The target is an ArsR family transcriptional regulator from Betaproteobacteria.

Target sequence: MITDIDFFNVLSDETRRRMLSLLLTEDELSVCELCHAVDCAQPKVSRHLAKMRQSKLLAVRRDGVWMYYRINPQLPAWAFKIVQLMAQAGESTQLLVRDRNRLLSMPDRPVRETRPTAPTTVTPMQPRVAGNTATVFDAGVRLVR

Starting binder sequence: PEAPLFSRRELDAIQSMGHFDAFERLGPEGADDDEALYARQERVVDEFAARHFSPAQRRFLMRRMRAQ

Predicted starting complex, target first:
Amino acid sequence: MITDIDFFNVLSDETRRRMLSLLLTEDELSVCELCHAVDCAQPKVSRHLAKMRQSKLLAVRRDGVWMYYRINPQLPAWAFKIVQLMAQAGESTQLLVRDRNRLLSMPDRPVRETRPTAPTTVTPMQPRVAGNTATVFDAGVRLVR
Amino acid sequence: PEAPLFSRRELDAIQSMGHFDAFERLGPEGADDDEALYARQERVVDEFAARHFSPAQRRFLMRRMRAQ
Repeated sequence: MITDIDFFNVLSDETRRRMLSLLLTEDELSVCELCHAVDCAQPKVSRHLAKMRQSKLLAVRRDGVWMYYRINPQLPAWAFKIVQLMAQAGESTQLLVRDRNRLLSMPDRPVRETRPTAPTTVTPMQPRVAGNTATVFDAGVRLVR
Repeated sequence: PEAPLFSRRELDAIQSMGHFDAFERLGPEGADDDEALYARQERVVDEFAARHFSPAQRRFLMRRMRAQ
């Protein structure tokens, strides 16, 4: 479980706050989507994501070599509410509007199954193995036999 | 220029995997050294490529990694 000290340390960085705001609206994002949206080089974004994941603010879904990040569903209510308030406070700023516009207009944006279905009685959809990029990588890593 | 052996999305995914695995090994305090992080990432990706890709694919990937 995330501590309050770790939580506020993570939120101290502007780029991490921008990524959290995007994840609230998009549910789950790949690393390349985050890099493009916040206009930041992958090594820096990956370091931010690692800090947020290791603090348990984010969860990661690994599909072969593909890494997808989401706000940790086990996040305690107090932490989740603070993230929501933070995002609401900034939603009309030029910076966050630009980040979202960059994401929505991203060329070659990774195609995956639609965002996770609302958490009601939903059965989670798995990405199809056939035709999925992760499947290609799994098959590709075994291709030279 | 040589035709790409991986799509941009595939390269990004491999690099992200390398960062993830490197950070898992170094832990939060150990990853403050950029040089140590990038060296471990490079090693992780090279070992992955040796197991899973052709020599040509491996060479292409490692050239991209070292150029970043």

Every structure described here, like every gain, loss or lack of change in binding, is a computational estimate rather than a measurement.

## Step 1: E10Y

E10Y is predicted to boost binding. In the binder's first helix, the glutamate lies against the target's F137; with tyrosine, the pose shifts and the ring meets V65 instead. That nonpolar side chain plausibly suits a ring better than a charge. E10Y enters the baseline, the design we build on.

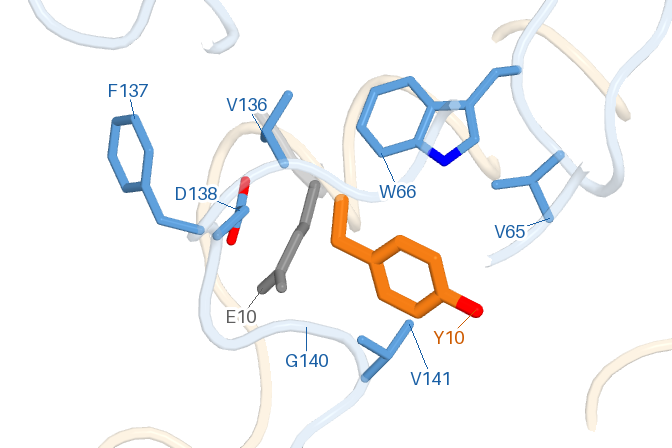
E10Y near target V65, W66 and F137, with the old side chain gray, the new one orange and target residues blue. In every panel, a dashed line is a polar contact in that particular model; the discussion ignores those that don't recur across predictions.

## Step 2: F20Y

F20Y scores below the baseline. Either ring, on the first helix, touches the target's R53, V60 and M67, but the pose moves and binder R9 loses target W66. The added hydroxyl may fit poorly in this largely greasy patch. We keep phenylalanine.

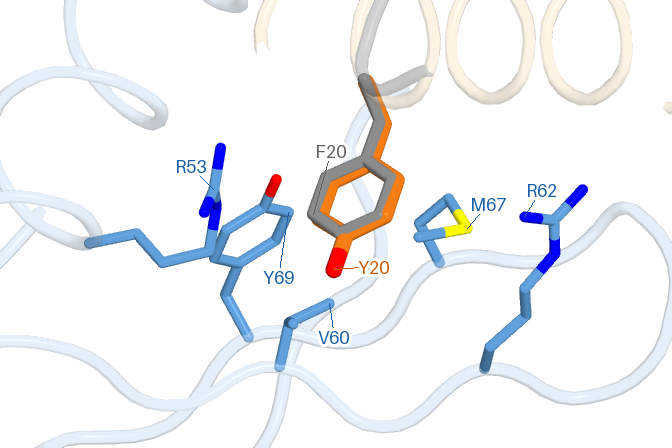
F20Y among target R53, V60 and M67, with the old binder overlaid on the new pose.

## Step 3: F20Y+L37Y

The calculation strongly disfavors F20Y+L37Y. Y20 again keeps the same neighbors in a shifted pose. In the third helix, L37 only grazes target R47, and its replacement finds no stable partner. Neither mutation is kept.

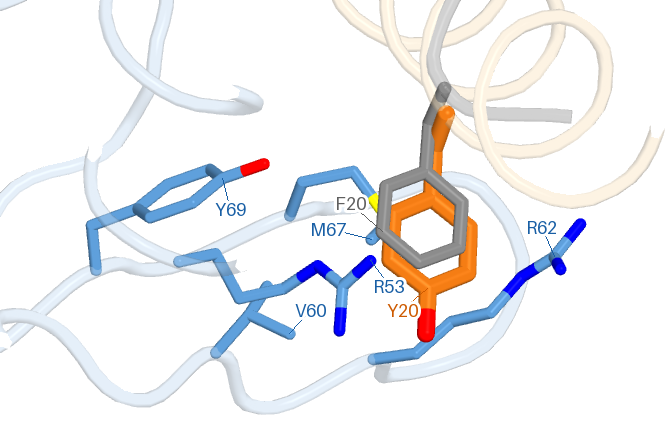
F20Y with target R53, V60 and M67.

## Step 4: D12F+H19Y

D12F+H19Y is expected to enhance affinity. Both positions are in the first helix. F12 preserves the aspartate's backbone hydrogen bond to target Q42 and adds packing against V31, C32, C35 and Q42. Y19, like the histidine, rests on target Q42, P43 and S46, while binder F23 gains a backbone hydrogen bond to target Q54.

Covering the valine and cysteines with a ring is an appealing explanation, though we cannot divide the credit. Both mutations join the baseline.

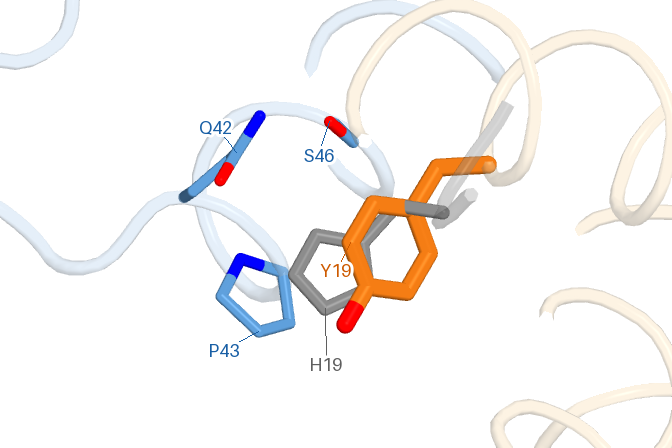
H19Y beside target Q42, P43 and S46.

## Step 5: F12W+E24H

F12W+E24H is predicted to diminish binding sharply. Tryptophan retains target C35 and Q42 but gives up V31 and C32. Farther along the helix, histidine barely reaches target R53, with which E24 forms a salt bridge. Either loss could matter, and we discard the pair.

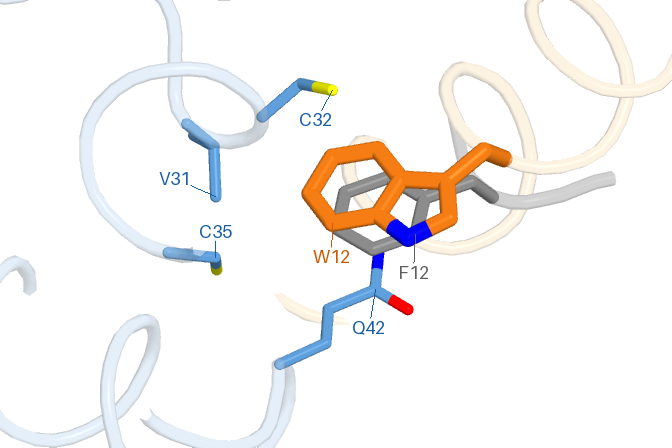
F12W with target V31, C32, C35 and Q42.

## Step 6: E24Y

E24Y is disfavored by the calculation. The salt bridge to target R53 gives way to a glancing contact, the pose shifts, and binder F23 loses its hydrogen bond to target Q54. As with histidine, the likely problem is the missing negative charge, so E24 stays.

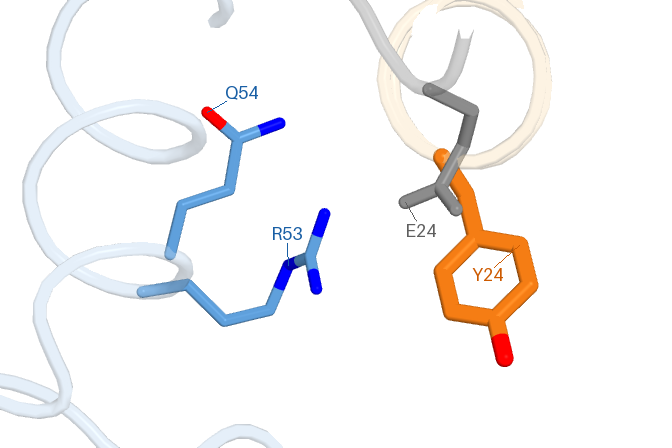
E24Y near target R53 and Q54.

## Step 7: Q15L+Y19W

With Q15L+Y19W, affinity is expected to fall. Position 15, in the first helix, only brushes target Q42 with either residue. W19 keeps target P43 and S46 but loses Q42. Binder D21, A31 and Y38 also lose their links to target R62, R47 and P43, respectively. Perhaps the larger ring unsettles its surroundings, although it is not tested alone. The baseline stands.

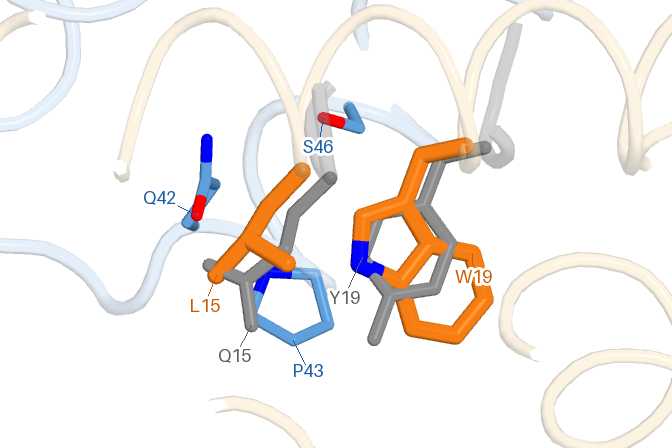
Q15L+Y19W beside target Q42, P43 and S46.

## Step 8: F20Q+F23L

F20Q+F23L scores far below the baseline. These first-helix rings normally cover target R53, V60 and M67 from position 20, and S46, R47 and A50 from position 23. With a polar amide and a smaller leucine, the binder cannot be placed reliably, which suggests that at least one ring is an anchor. We retain both.

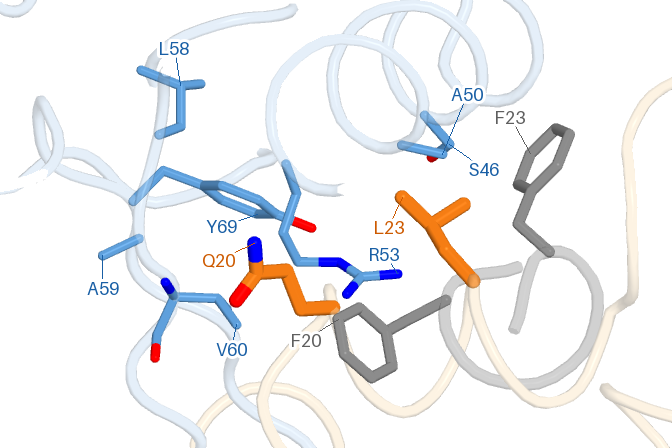
F20Q+F23L near target S46, A50, R53 and V60, with the variant overlaid on the earlier pose.

## Step 9: L37Y

L37Y on its own is favored by the calculation. Where leucine hardly touches target R47, tyrosine lies against P43 and R47 and hydrogen-bonds to their backbone, a natural use of a ring tipped with a hydroxyl. As the pose adjusts, binder F23 trades target S46 and Q54 for K51, and binder D32, in the second helix, forms a salt bridge with that lysine.

The same tyrosine finds no partner in step 3, where F20Y is present and D12F+H19Y absent, so context appears to matter. L37Y goes into the baseline.

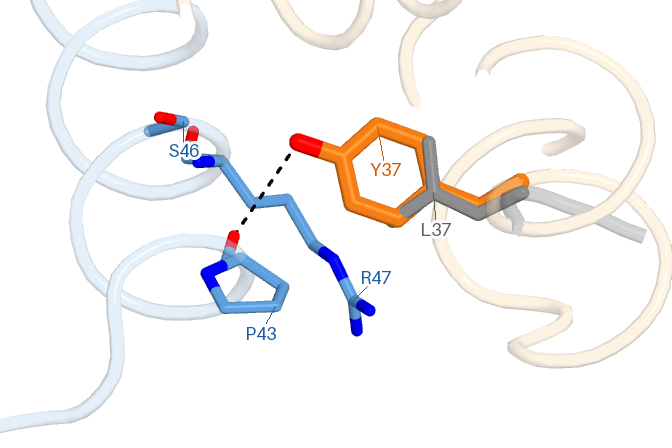
L37Y with target P43, S46 and R47, with the old binder overlaid on the new pose.

## Step 10: S16I

S16I is expected to reduce affinity greatly. This first-helix serine touches target V31 and hydrogen-bonds to Q42; with isoleucine, no dependable pose emerges. A bulkier, branched side chain may crowd the site, and it cannot supply that bond. Serine remains.

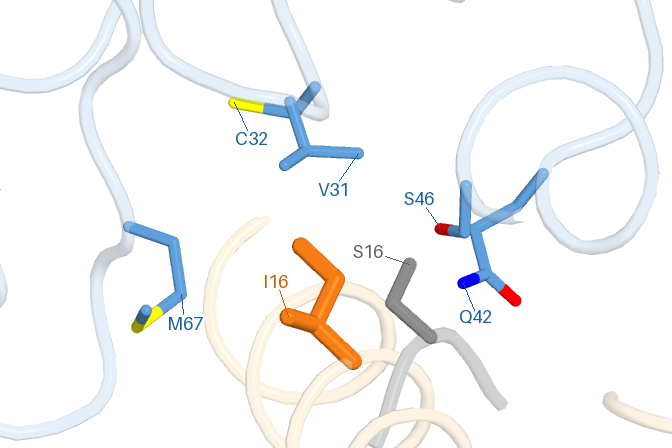
S16I near target V31, C32 and Q42.

## Step 11: Y19D+D32N

Y19D+D32N is heavily disfavored, and the modelled placement becomes uncertain. The mutations remove the ring covering target Q42, P43 and S46, along with the charge paired with K51. We cannot separate these effects, and carry neither mutation forward.

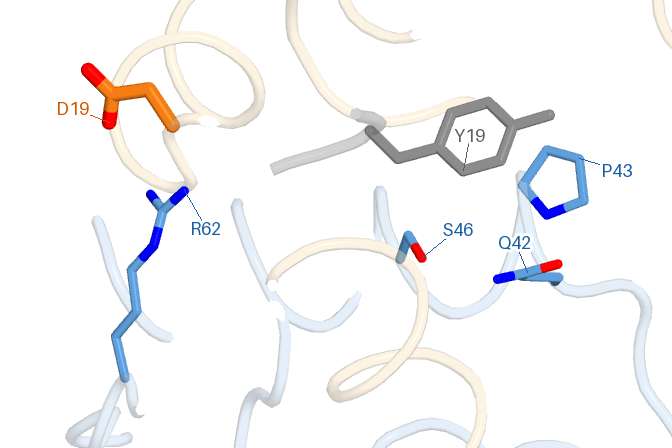
Y19D near target Q42, P43 and S46, with the variant overlaid on the earlier pose.

## Step 12: F48H

F48H leaves predicted binding about the same. The third-helix phenylalanine leans on target V65, which histidine barely reaches; the pose shifts and binder M17 loses target M67. These contacts seem to contribute little, but without a gain we keep F48.

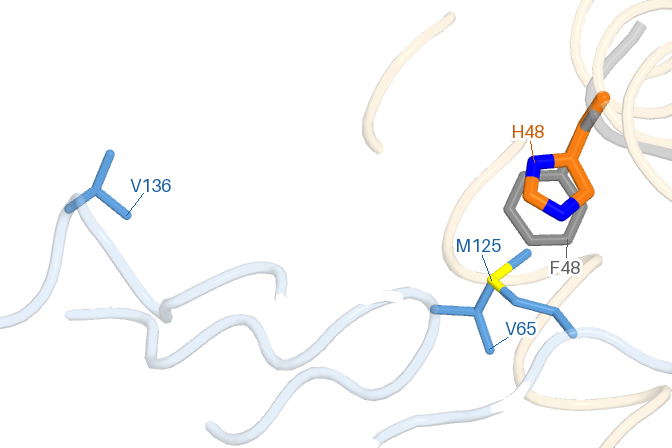
F48H near target V65, M125 and V136.

## Step 13: Y10Q+D32N

For Y10Q+D32N, the prediction is a steep drop in binding. Tyrosine now contacts target V65 and W66, whereas glutamine lies against F137 and hydrogen-bonds to its backbone. N32 replaces the salt bridge to target K51 with a hydrogen bond, and binder I14 leaves target V65 as the pose shifts. The new bonds apparently fail to compensate for the lost packing and charge, and the pair is dropped.

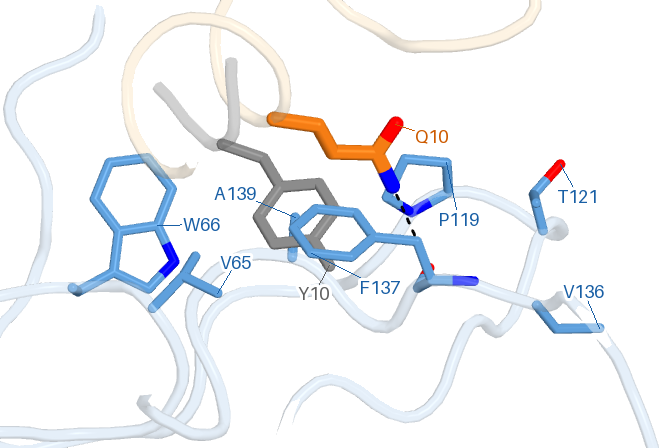
Y10Q with target V65, W66 and F137.

## Step 14: Y38K+Q57R

Y38K+Q57R scores well below the baseline and yields no trustworthy pose. Y38, in the third helix, normally rests on target P43, while Q57, in the fourth, has no lasting contact. Losing the ring, or adding positive charge near target R47, could be responsible. The baseline is unchanged.

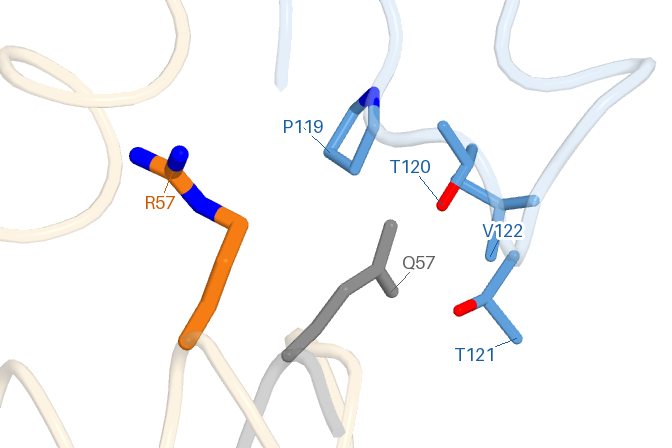
Q57R near target P119, T120, T121 and V122, with the variant overlaid on the earlier pose.

## Step 15: Y10F

Y10F is predicted to diminish binding markedly, leaving the binder's placement in doubt. Only a hydroxyl is removed, and the tyrosine's packing against target V65 and W66 does not explain why that should matter so much. We stay with tyrosine.

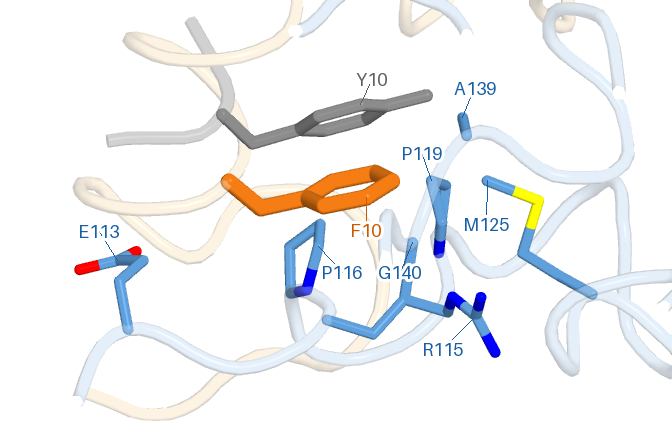
Y10F near target R115, P116 and P119, with the variant overlaid on the earlier pose.

## Step 16: F12L

The calculation disfavors F12L. Leucine keeps the backbone hydrogen bond to target Q42 but nestles only against C32, giving up the packing on V31, C35 and Q42. The pose moves, and binder S16 loses its bond to Q42. Leucine is probably too small to cover this patch, so F12 stays.

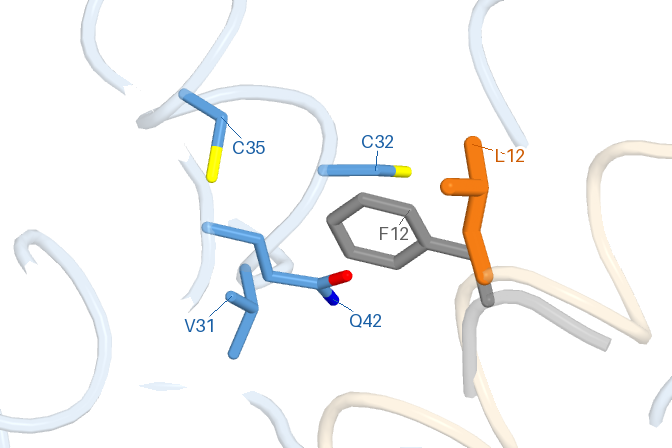
F12L with target V31, C32, C35 and Q42.

## Step 17: Y10R+R51F

Y10R+R51F is expected to reduce affinity substantially. Arginine keeps target W66 but loses V65, and in the shifted pose binder Y37 no longer lies against target P43. Binder position 51, in the third helix, has no steady partner before or after. The visible losses point toward position 10 without isolating it. Neither mutation is adopted.

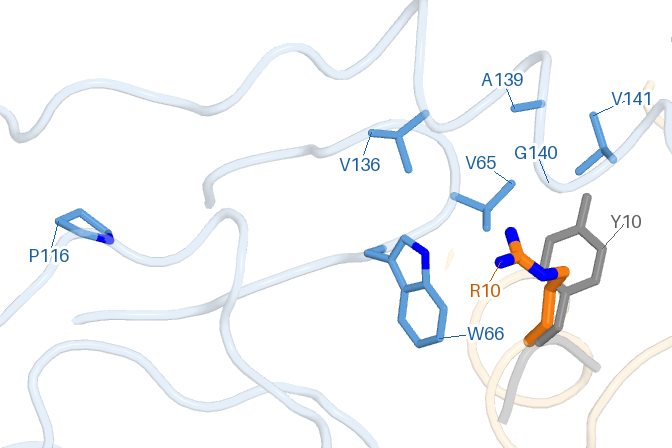
Y10R near target V65, W66 and P116.

## Step 18: F23L+H52Y

F23L+H52Y scores far below the baseline. The binder adopts a different pose, with L23 against target R17 rather than the R47, A50 and K51 that phenylalanine covers. Position 52, in the third helix, makes no stable contact either way. F23 may help hold the binder in place, although its replacement is never tested alone. We set this pair aside.

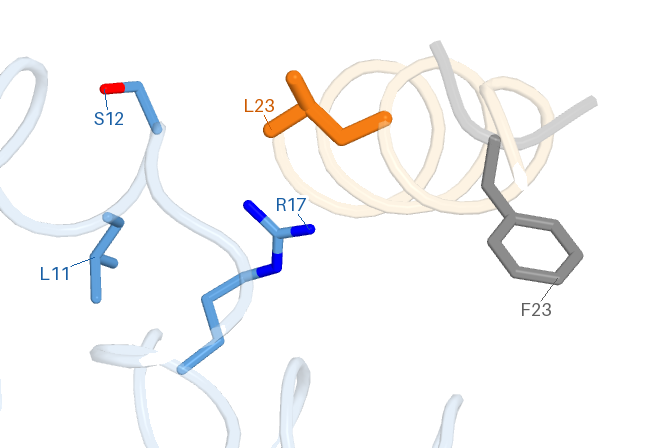
F23L near target L11, S12 and R17, with the old binder overlaid on the new pose.

## The resulting design

The best design carries E10Y+D12F+H19Y+L37Y. It scores far above the starting binder, and its interface is predicted with confidence.

Final binder sequence: PEAPLFSRRYLFAIQSMGYFDAFERLGPEGADDDEAYYARQERVVDEFAARHFSPAQRRFLMRRMRAQ

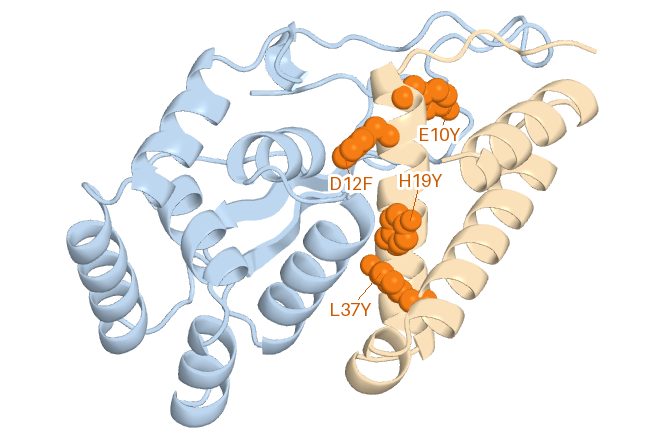
The final complex, with the target pale blue, the binder pale orange and side chains that differ from the start as orange spheres.

The predictions favor a first helix lined with particular aromatic rings: Y10 on target V65 and W66, F12 over V31, C32 and C35, Y19 against Q42, P43 and S46, F20 on R53, V60 and M67, and F23 on R47, A50 and K51. Among them, the small, polar S16 reaches target Q42. From the third helix, Y37 adds packing and hydrogen bonds at target P43 and R47, with Y38 alongside.

The favored design also answers the target's positive charges with acids: binder D21 pairs with R62, E24 with R53, D32 with K51 and D34 with R47. Only positions 24 and 32 are varied, and only 24 alone.

The calculations argue against removing those two charges, putting isoleucine at position 16 or shrinking the ring at 12 to leucine. They also warn against treating rings as interchangeable: position 10 prefers tyrosine, position 20 prefers phenylalanine, and both mutation pairs that introduce tryptophan are disfavored.